Scientist: An aspartate just before the target's last strand sits where the binder's first strand and first helix converge. The target is a helicase HerA central domain-containing protein from TACK group archaea, and the binder is a 94-residue minibinder.

Target sequence: MSVEIILNRYTLILGDVGTGKTLLTSKFIKELIRLGYDGDMYIIDLAPNIRNLGSRLSKYVYGFRNSIYRYSREIKAPRTEADSPEILREYIERNYHVSLEFFKDFLKSGRKILVVNDLSIFLHYGEVSELLNFIEYSDTFLGNSYYGVDIVDRFGLGIDEVEREKVLELARYMDNVIRL

Starting binder: EVTIYTLDYPPDMTLEERKKFRRSLRRASSSSSSSSSSSSEEEEEALAELAARRRRRLEDSDSSSSEEFEFEFDGPMIFFQEYTISLPTLLSLL

Predicted structure:
């Protein structure tokens, strides 16, 4: 299976913790770089920097060459790292604003290949319509998102339901959905 | 086991035509329909059904049956396909 299946298409990879979402995304990225698309790639990595939880693309990709690669140490895993409902809401809002700055910079870059690792980080607070507006500036979109049952909302704030509904809504507009 | 859901576009469908299709899908999925027999209204209803059908398949992922159907959009035929492959096989093809 070559990268032709994702070029000029919108592709969403879904799965629970540990199913290989980030690894699969990294395989597509490495192949795109090998074929010389890196000068047109903008890569937004929203994975929280927590040992043994989640993975950044840099775990699997040695150098991004001419790609723009963005990440932030400010991003937290809300359901895992928050000690209270108030802190969970704070992390969700902060994650969204960090993500939004990356998406705005993507628009300014003029690049046409958009890659996003861990989209649920944006979607906890951001709207699907908002995300689709950014995606529509690309010719090729490749993203992954948590979709599963293993991350529990310990505070009962309904984040699990919001996340699932937004991910399913996003999937309706994707050309390819890969369910791990 | 990995399930892959795809929309197969005709080979001559341009990038701009694909973008138009996706925008039409967004409109159909979010709008309240008025009663009409026009072809544009029929296309919007079909697009909304496509989106709803894809969502139901994602929610019912434990089903063993594959699903394929075709959908006409502004002339060209677009095919929805669902198939399965092992993760190791998928990774080896990249």
């Amino acid at each position: 299976m070559s990268v032709e299946i994702i070029l000029n298409r919108y592709t969403l990879i879904l799965g629970d913790v540990g199913t290989g979402k980030t690894l699969l995304t990294s395989k597509f990225i490495k192949e795109l770089i090998r074929l010389g698309y890196d000068g047109d790639m903008y890569i937004i990595d929203l994975a929280p920097n927590i040992r043994n939880l989640g993975s950044r693309l840099s775990k699997y990709v040695y150098g991004f060459r001419n790609s723009i690669y963005r990440y932030s140490r400010e991003i937290k895993a809300p359901r895992t790292e928050a000690d209270s409902p108030e802190i969970l809401r704070e992390y969700i809002e902060r994650n969204y604003h960090v993500s939004l700055e990356f998406f705005k910079d993507f628009l300014k870059s003029g690049r046409k290949i958009l890659v996003v690792n861990d989209l649920s980080i944006f979607l906890h607070y951001g709207e699907v319509s908002e995300l689709l507006n950014f995606i529509e500036y690309s010719d090729t979109f490749l993203g992954n998102s948590y979709y599963g049952v293993d991350i529990v909302d310990r505070f009962g704030l309904g984040i699990d339901e919001v996340e699932r509904e937004k991910v399913l809504e996003l999937a309706r507009y994707m050309d390819n959905v890969i369910r791990l | 086991e990995v399930t892959i859901y795809t929309l197969d576009y005709p080979p001559d469908m341009t990038l701009e035509e694909r973008k138009k299709f996706r925008r039409s899908l967004r409109r159909a999925s979010s709008s309240s329909s008025s009663s009409s027999s026009s072809s544009s209204e029929e296309e919007e209803e079909a697009l909304a059904e496509l989106a709803a059908r894809r969502r139901r398949r994602l929610e019912d992922s434990d089903s063993s049956s594959s699903e394929e159907f075709e959908f006409e959009f502004d002339g060209p035929m677009i095919f929805f396909q669902e198939y399965t492959i092992s993760l190791p096989t998928l990774l080896s093809l990249l």

How do they fit together?

Colleague: All structures and outcomes here come from computation, not experiment. That aspartate is D175. The binder's first strand pairs with the target's backbone from there to R179. Its first helix lies against target Y10 and Y173, its second against L168 and R172, and its C-terminal leucines against L24, K27 and F28.

Scientist: What does the binder mutation D60A do?

Colleague: The variant ranks about the same. Neither side chain makes lasting contact with the target from this loop.

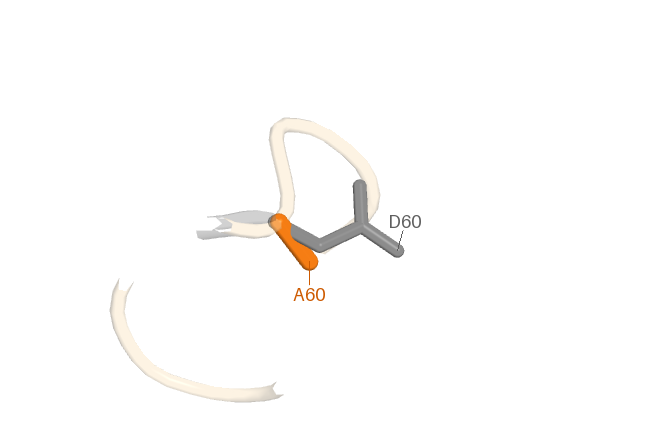
D60A, with no target residue close enough to draw; close-ups show old side chains in gray, new ones in orange and target residues in blue. These views use one predicted model apiece and draw its polar contacts as dashes; the discussion ignores those that don't recur across predictions.

Scientist: And Y5L+L93Q?

Colleague: Predicted stability is essentially unchanged. Leucine keeps the tyrosine's backbone hydrogen bond and packing with target V177. In the third helix, Q93 still rests against target M1 and adds a hydrogen bond to its backbone.

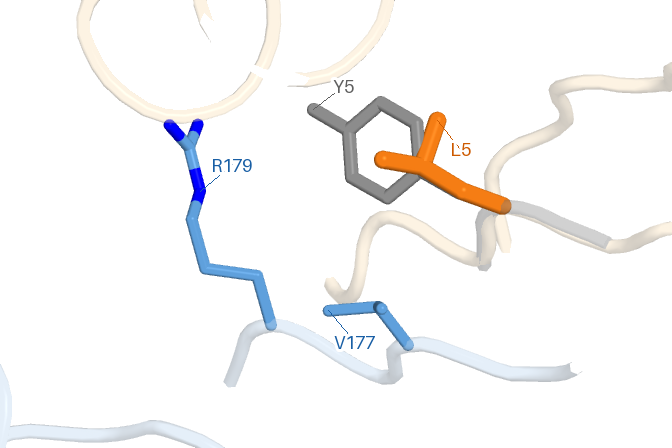
Y5L with target V177 and R179.

Scientist: How about S29E+L90Y?

Colleague: It ranks level with the start. E29 gains a salt bridge to target R172, and Y90 reaches I178 as well as L24. However, binder residues 91, 93 and 94 each lose some packing, which may offset the gains.

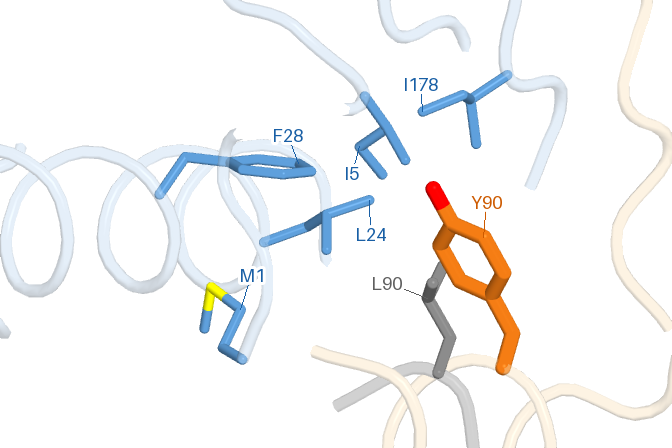
L90Y with target M1, I5, L24, F28 and I178.

Scientist: What about E1Q?

Colleague: The ranking holds steady. Charged or neutral, the binder's first residue only grazes target R179 and L180.

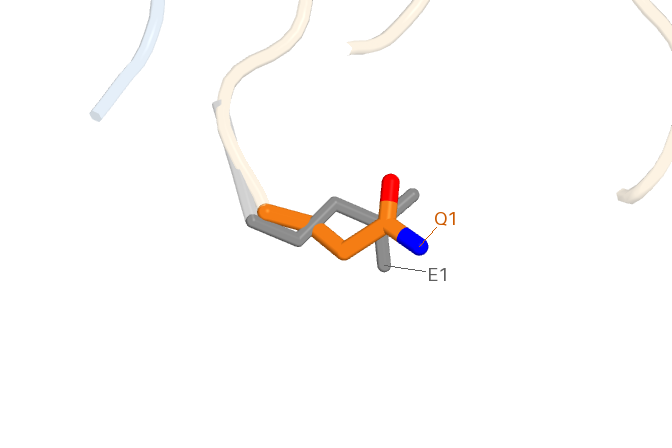
E1Q, with no target residue close enough to draw.

Scientist: And E59N+L93H?

Colleague: That pair is predicted to destabilize the complex. In the second helix, E59 lies against target L168, and the shorter asparagine loses that contact. H93 engages M1 much as glutamine does, so position 59 is the likelier cause, though it isn't tested alone.

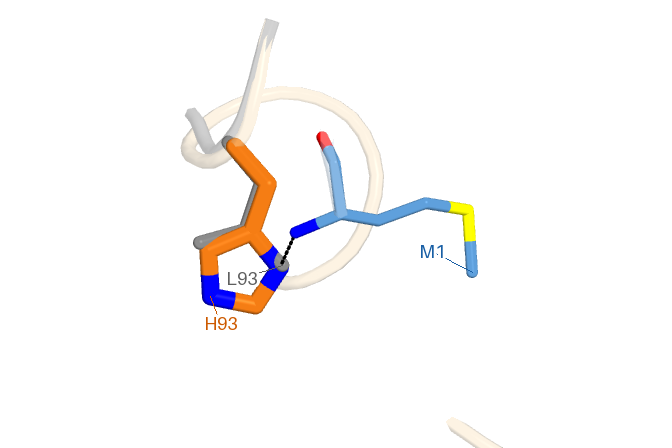
L93H with target M1.

Scientist: What happens with Y5F+L93Q?

Colleague: It ranks alongside the start. Without the hydroxyl, F5 still pairs with and packs against target V177, while Q93 again bonds to the backbone of M1.

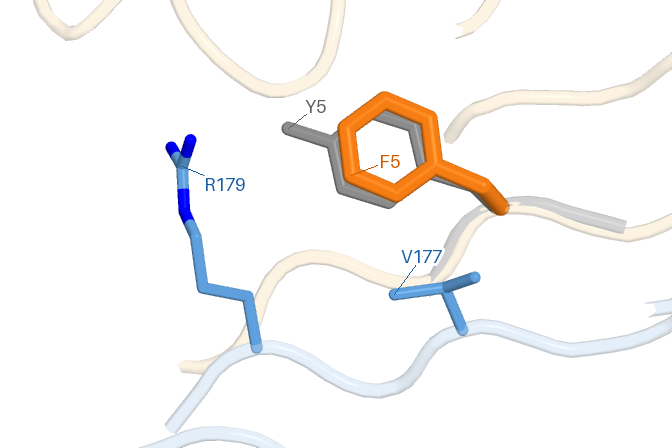
Y5F with target V177 and R179.

Scientist: And L15F+L90N?

Colleague: This variant ranks far worse, with no reliable placement of the binder. Originally, L15 in the first helix touches target N8 and D139, and L90 covers L24. Phenylalanine might crowd its site, or polar asparagine might be a poor partner for L24, but the effects can't be separated.

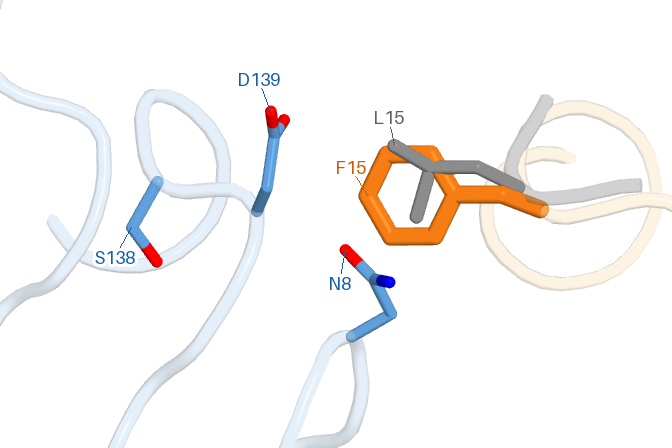
L15F with target N8, S138 and D139.

Scientist: What does E1I do?

Colleague: It leaves the ranking about where it is. A hydrophobic side chain also just brushes target R179 and L180, so this position seems peripheral.

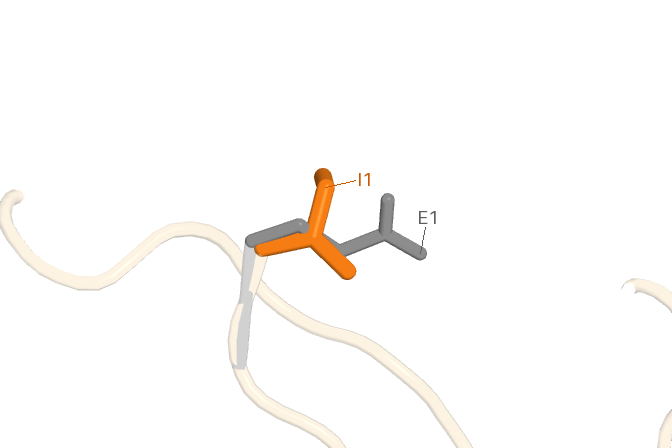
E1I, with no target residue close enough to draw.

Scientist: How does L7A+L94Q fare?

Colleague: About the same in the ranking, although the binder shifts. A7 keeps its strand pairing with target D175 but loses a backbone hydrogen bond to R9. Q94 gives up the leucine's packing on K27 and F28 and only skims M1 and E31. New contacts elsewhere, including binder R26 packing against E136, may compensate.

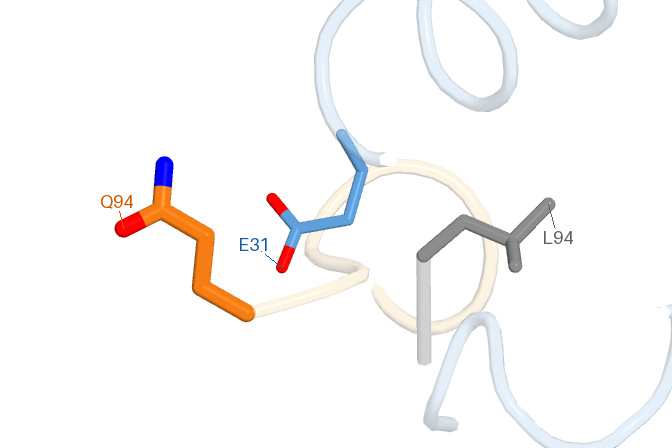
L94Q with target E31, the old binder overlaid on the new pose.

Scientist: And Y5N+R26I?

Colleague: No appreciable change in stability is predicted. N5 keeps the contacts with target V177. In the first helix, I26 loses arginine's hydrogen bonds to S129 and N133 and its salt bridge to E136, yet still packs against L132 and Y173. Those polar links may add little net benefit, since water competes for them.

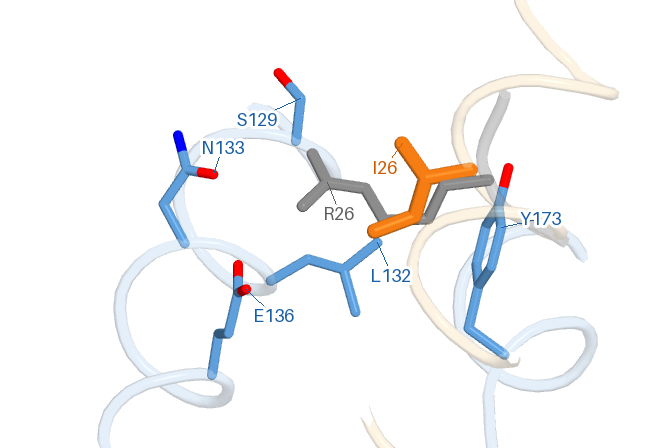
R26I with target S129, L132, N133, E136 and Y173.

Scientist: What about R22D+L25M?

Colleague: It ranks far worse and yields no trustworthy binding arrangement. In the starting design, R22 forms a salt bridge with target D175, bonds to the backbone of N8 and lies against Y10, while L25 touches Y173. An aspartate facing D175 plausibly repels it, though the methionine could also contribute.

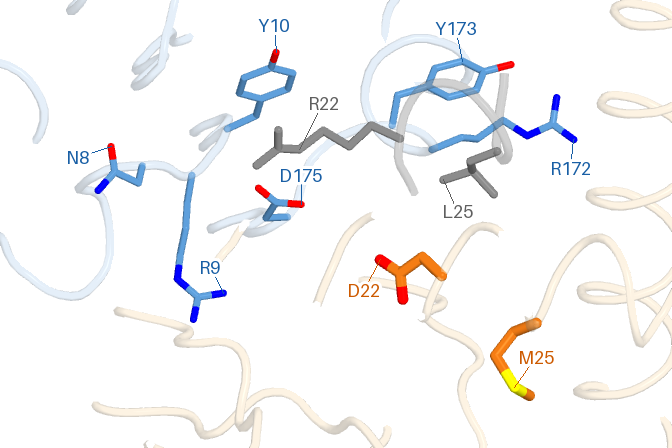
R22D+L25M overlaid on the earlier pose, with target N8, R9, Y10, R172, Y173 and D175.

Scientist: And L7I+R22H?

Colleague: Together they are predicted to stabilize the complex, and this becomes the best design so far. H22 stays against target Y10 and hydrogen-bonds to D175, giving up the salt bridge and the bond to N8. I7 keeps its D175 contacts but loses the backbone bond to R9. Isoleucine's branched side chain suits strands, and histidine has less flexibility to lose than arginine, but the contacts alone don't explain the gain.

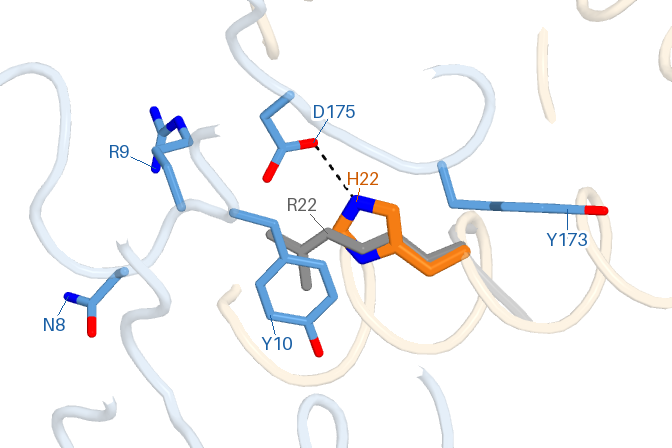
R22H with target N8, R9, Y10, Y173 and D175.

Scientist: What does A51L do on that background?

Colleague: It ranks better and is carried forward. Alanine in the second helix now scarcely reaches target R172, whereas leucine packs against it. Arginine's long carbon chain offers a nonpolar surface, and covering it probably explains the benefit of this single mutation.

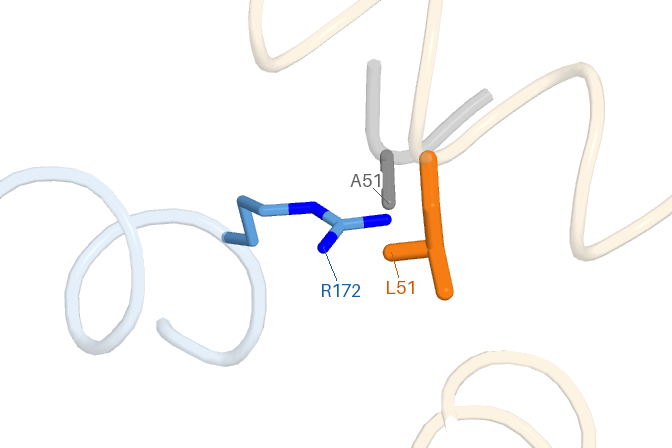
A51L with target R172.

Scientist: And H22L+L94Y?

Colleague: The variant ranks worse than the best design so far. L22 still touches target Y10 but cannot hydrogen-bond to D175, although binder R18 picks up a salt bridge there. Y94 keeps F28 and trades K27 for M1 and L24. Binder L51 also loses its packing on R172. Either mutation could be responsible.

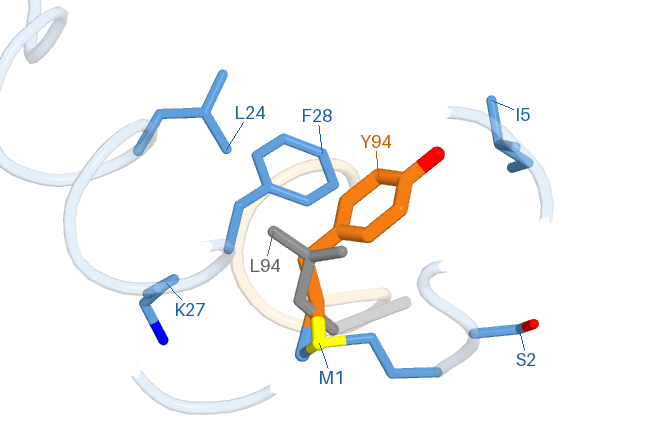
L94Y with target M1, S2, I5, L24, K27 and F28.

Scientist: How about S29G+E59L?

Colleague: The pair is predicted to stabilize the complex, so both are kept. G29 gives up serine's hydrogen bond and packing with target Y173. L59 rests on L168 as glutamate does, but offers a wholly nonpolar partner. That is a plausible source of the gain, though glycine's share is unknown.

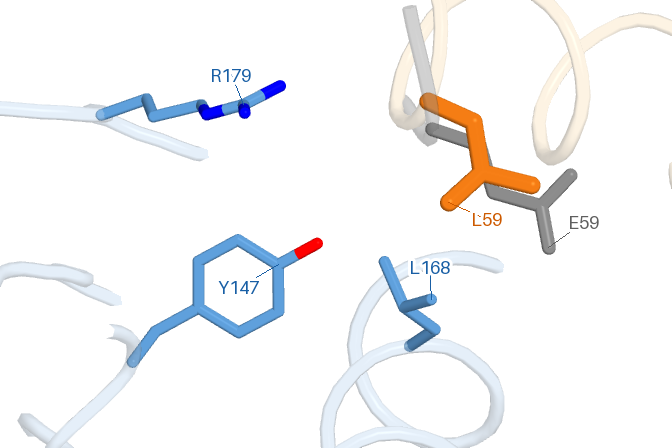
E59L with target Y147, L168 and R179.

Scientist: And R55E+L58R?

Colleague: It ranks far worse. In the second helix, R55 forms a salt bridge with target E165 and lies against R172, while L58 packs on A171 and V177 and bonds through its backbone to R179. Neither replacement holds a lasting contact, and binder L51 and R54 lose some of theirs. Reversing the charge near E165 and putting a charge on a nonpolar patch both look unfavorable.

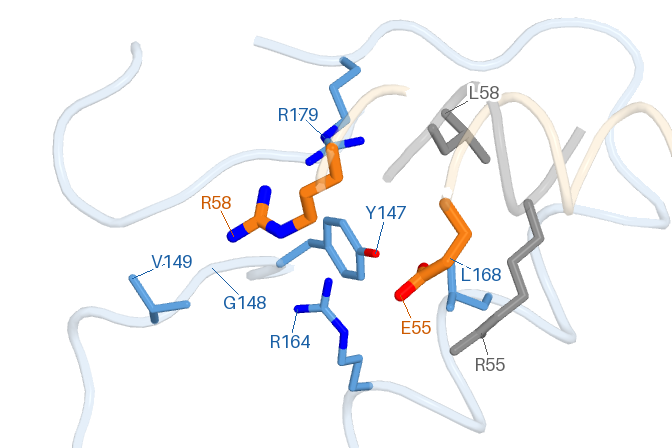
L58R+R55E with target Y147, G148, V149, R164, L168 and R179, the old binder overlaid on the new pose.

Scientist: Which design comes out best overall?

Colleague: The one carrying L7I+R22H+S29G+A51L+E59L. It ranks far better than the start, and its interface is predicted with confidence.

Final binder: EVTIYTIDYPPDMTLEERKKFHRSLRRAGSSSSSSSSSSSEEEEEALAELLARRRRRLLDSDSSSSEEFEFEFDGPMIFFQEYTISLPTLLSLL

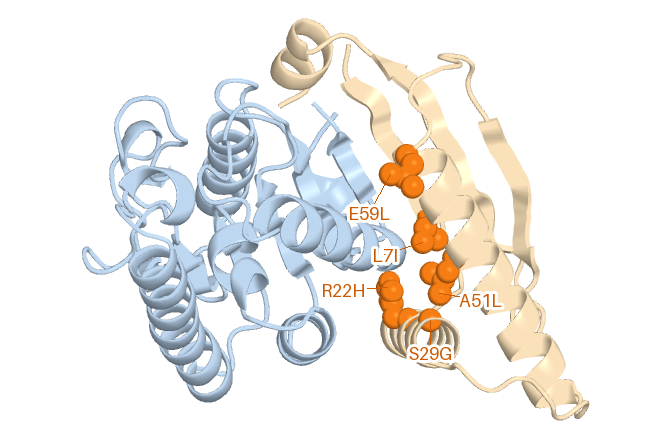
The final complex, with the target in pale blue, the binder in pale orange and side chains that differ from the start as orange spheres.

Scientist: So what does this target want from a binder?

Colleague: The predictions favor a strand whose backbone, at binder positions 3, 5 and 7, pairs with target R179, V177 and D175, with a varied choice of side chains at 5. Beside it, they favor histidine at 22 to hydrogen-bond with D175 and touch Y10, in combination with isoleucine at 7.

Along the second helix, they favor leucine at 51 against target R172, at 58 against A171 and V177, and at 59 against L168, with arginine at 55 facing E165. Position 26 accepts either arginine or isoleucine over L132 and Y173, and leucine or tyrosine at 90 can cover L24. Positions 1 and 60 appear to matter little.

The changes to avoid all come from paired mutations, so individual blame is uncertain: acids at 22 or 55, arginine at 58, asparagine at 59 or 90, phenylalanine at 15, and leucine at 22 combined with tyrosine at 94.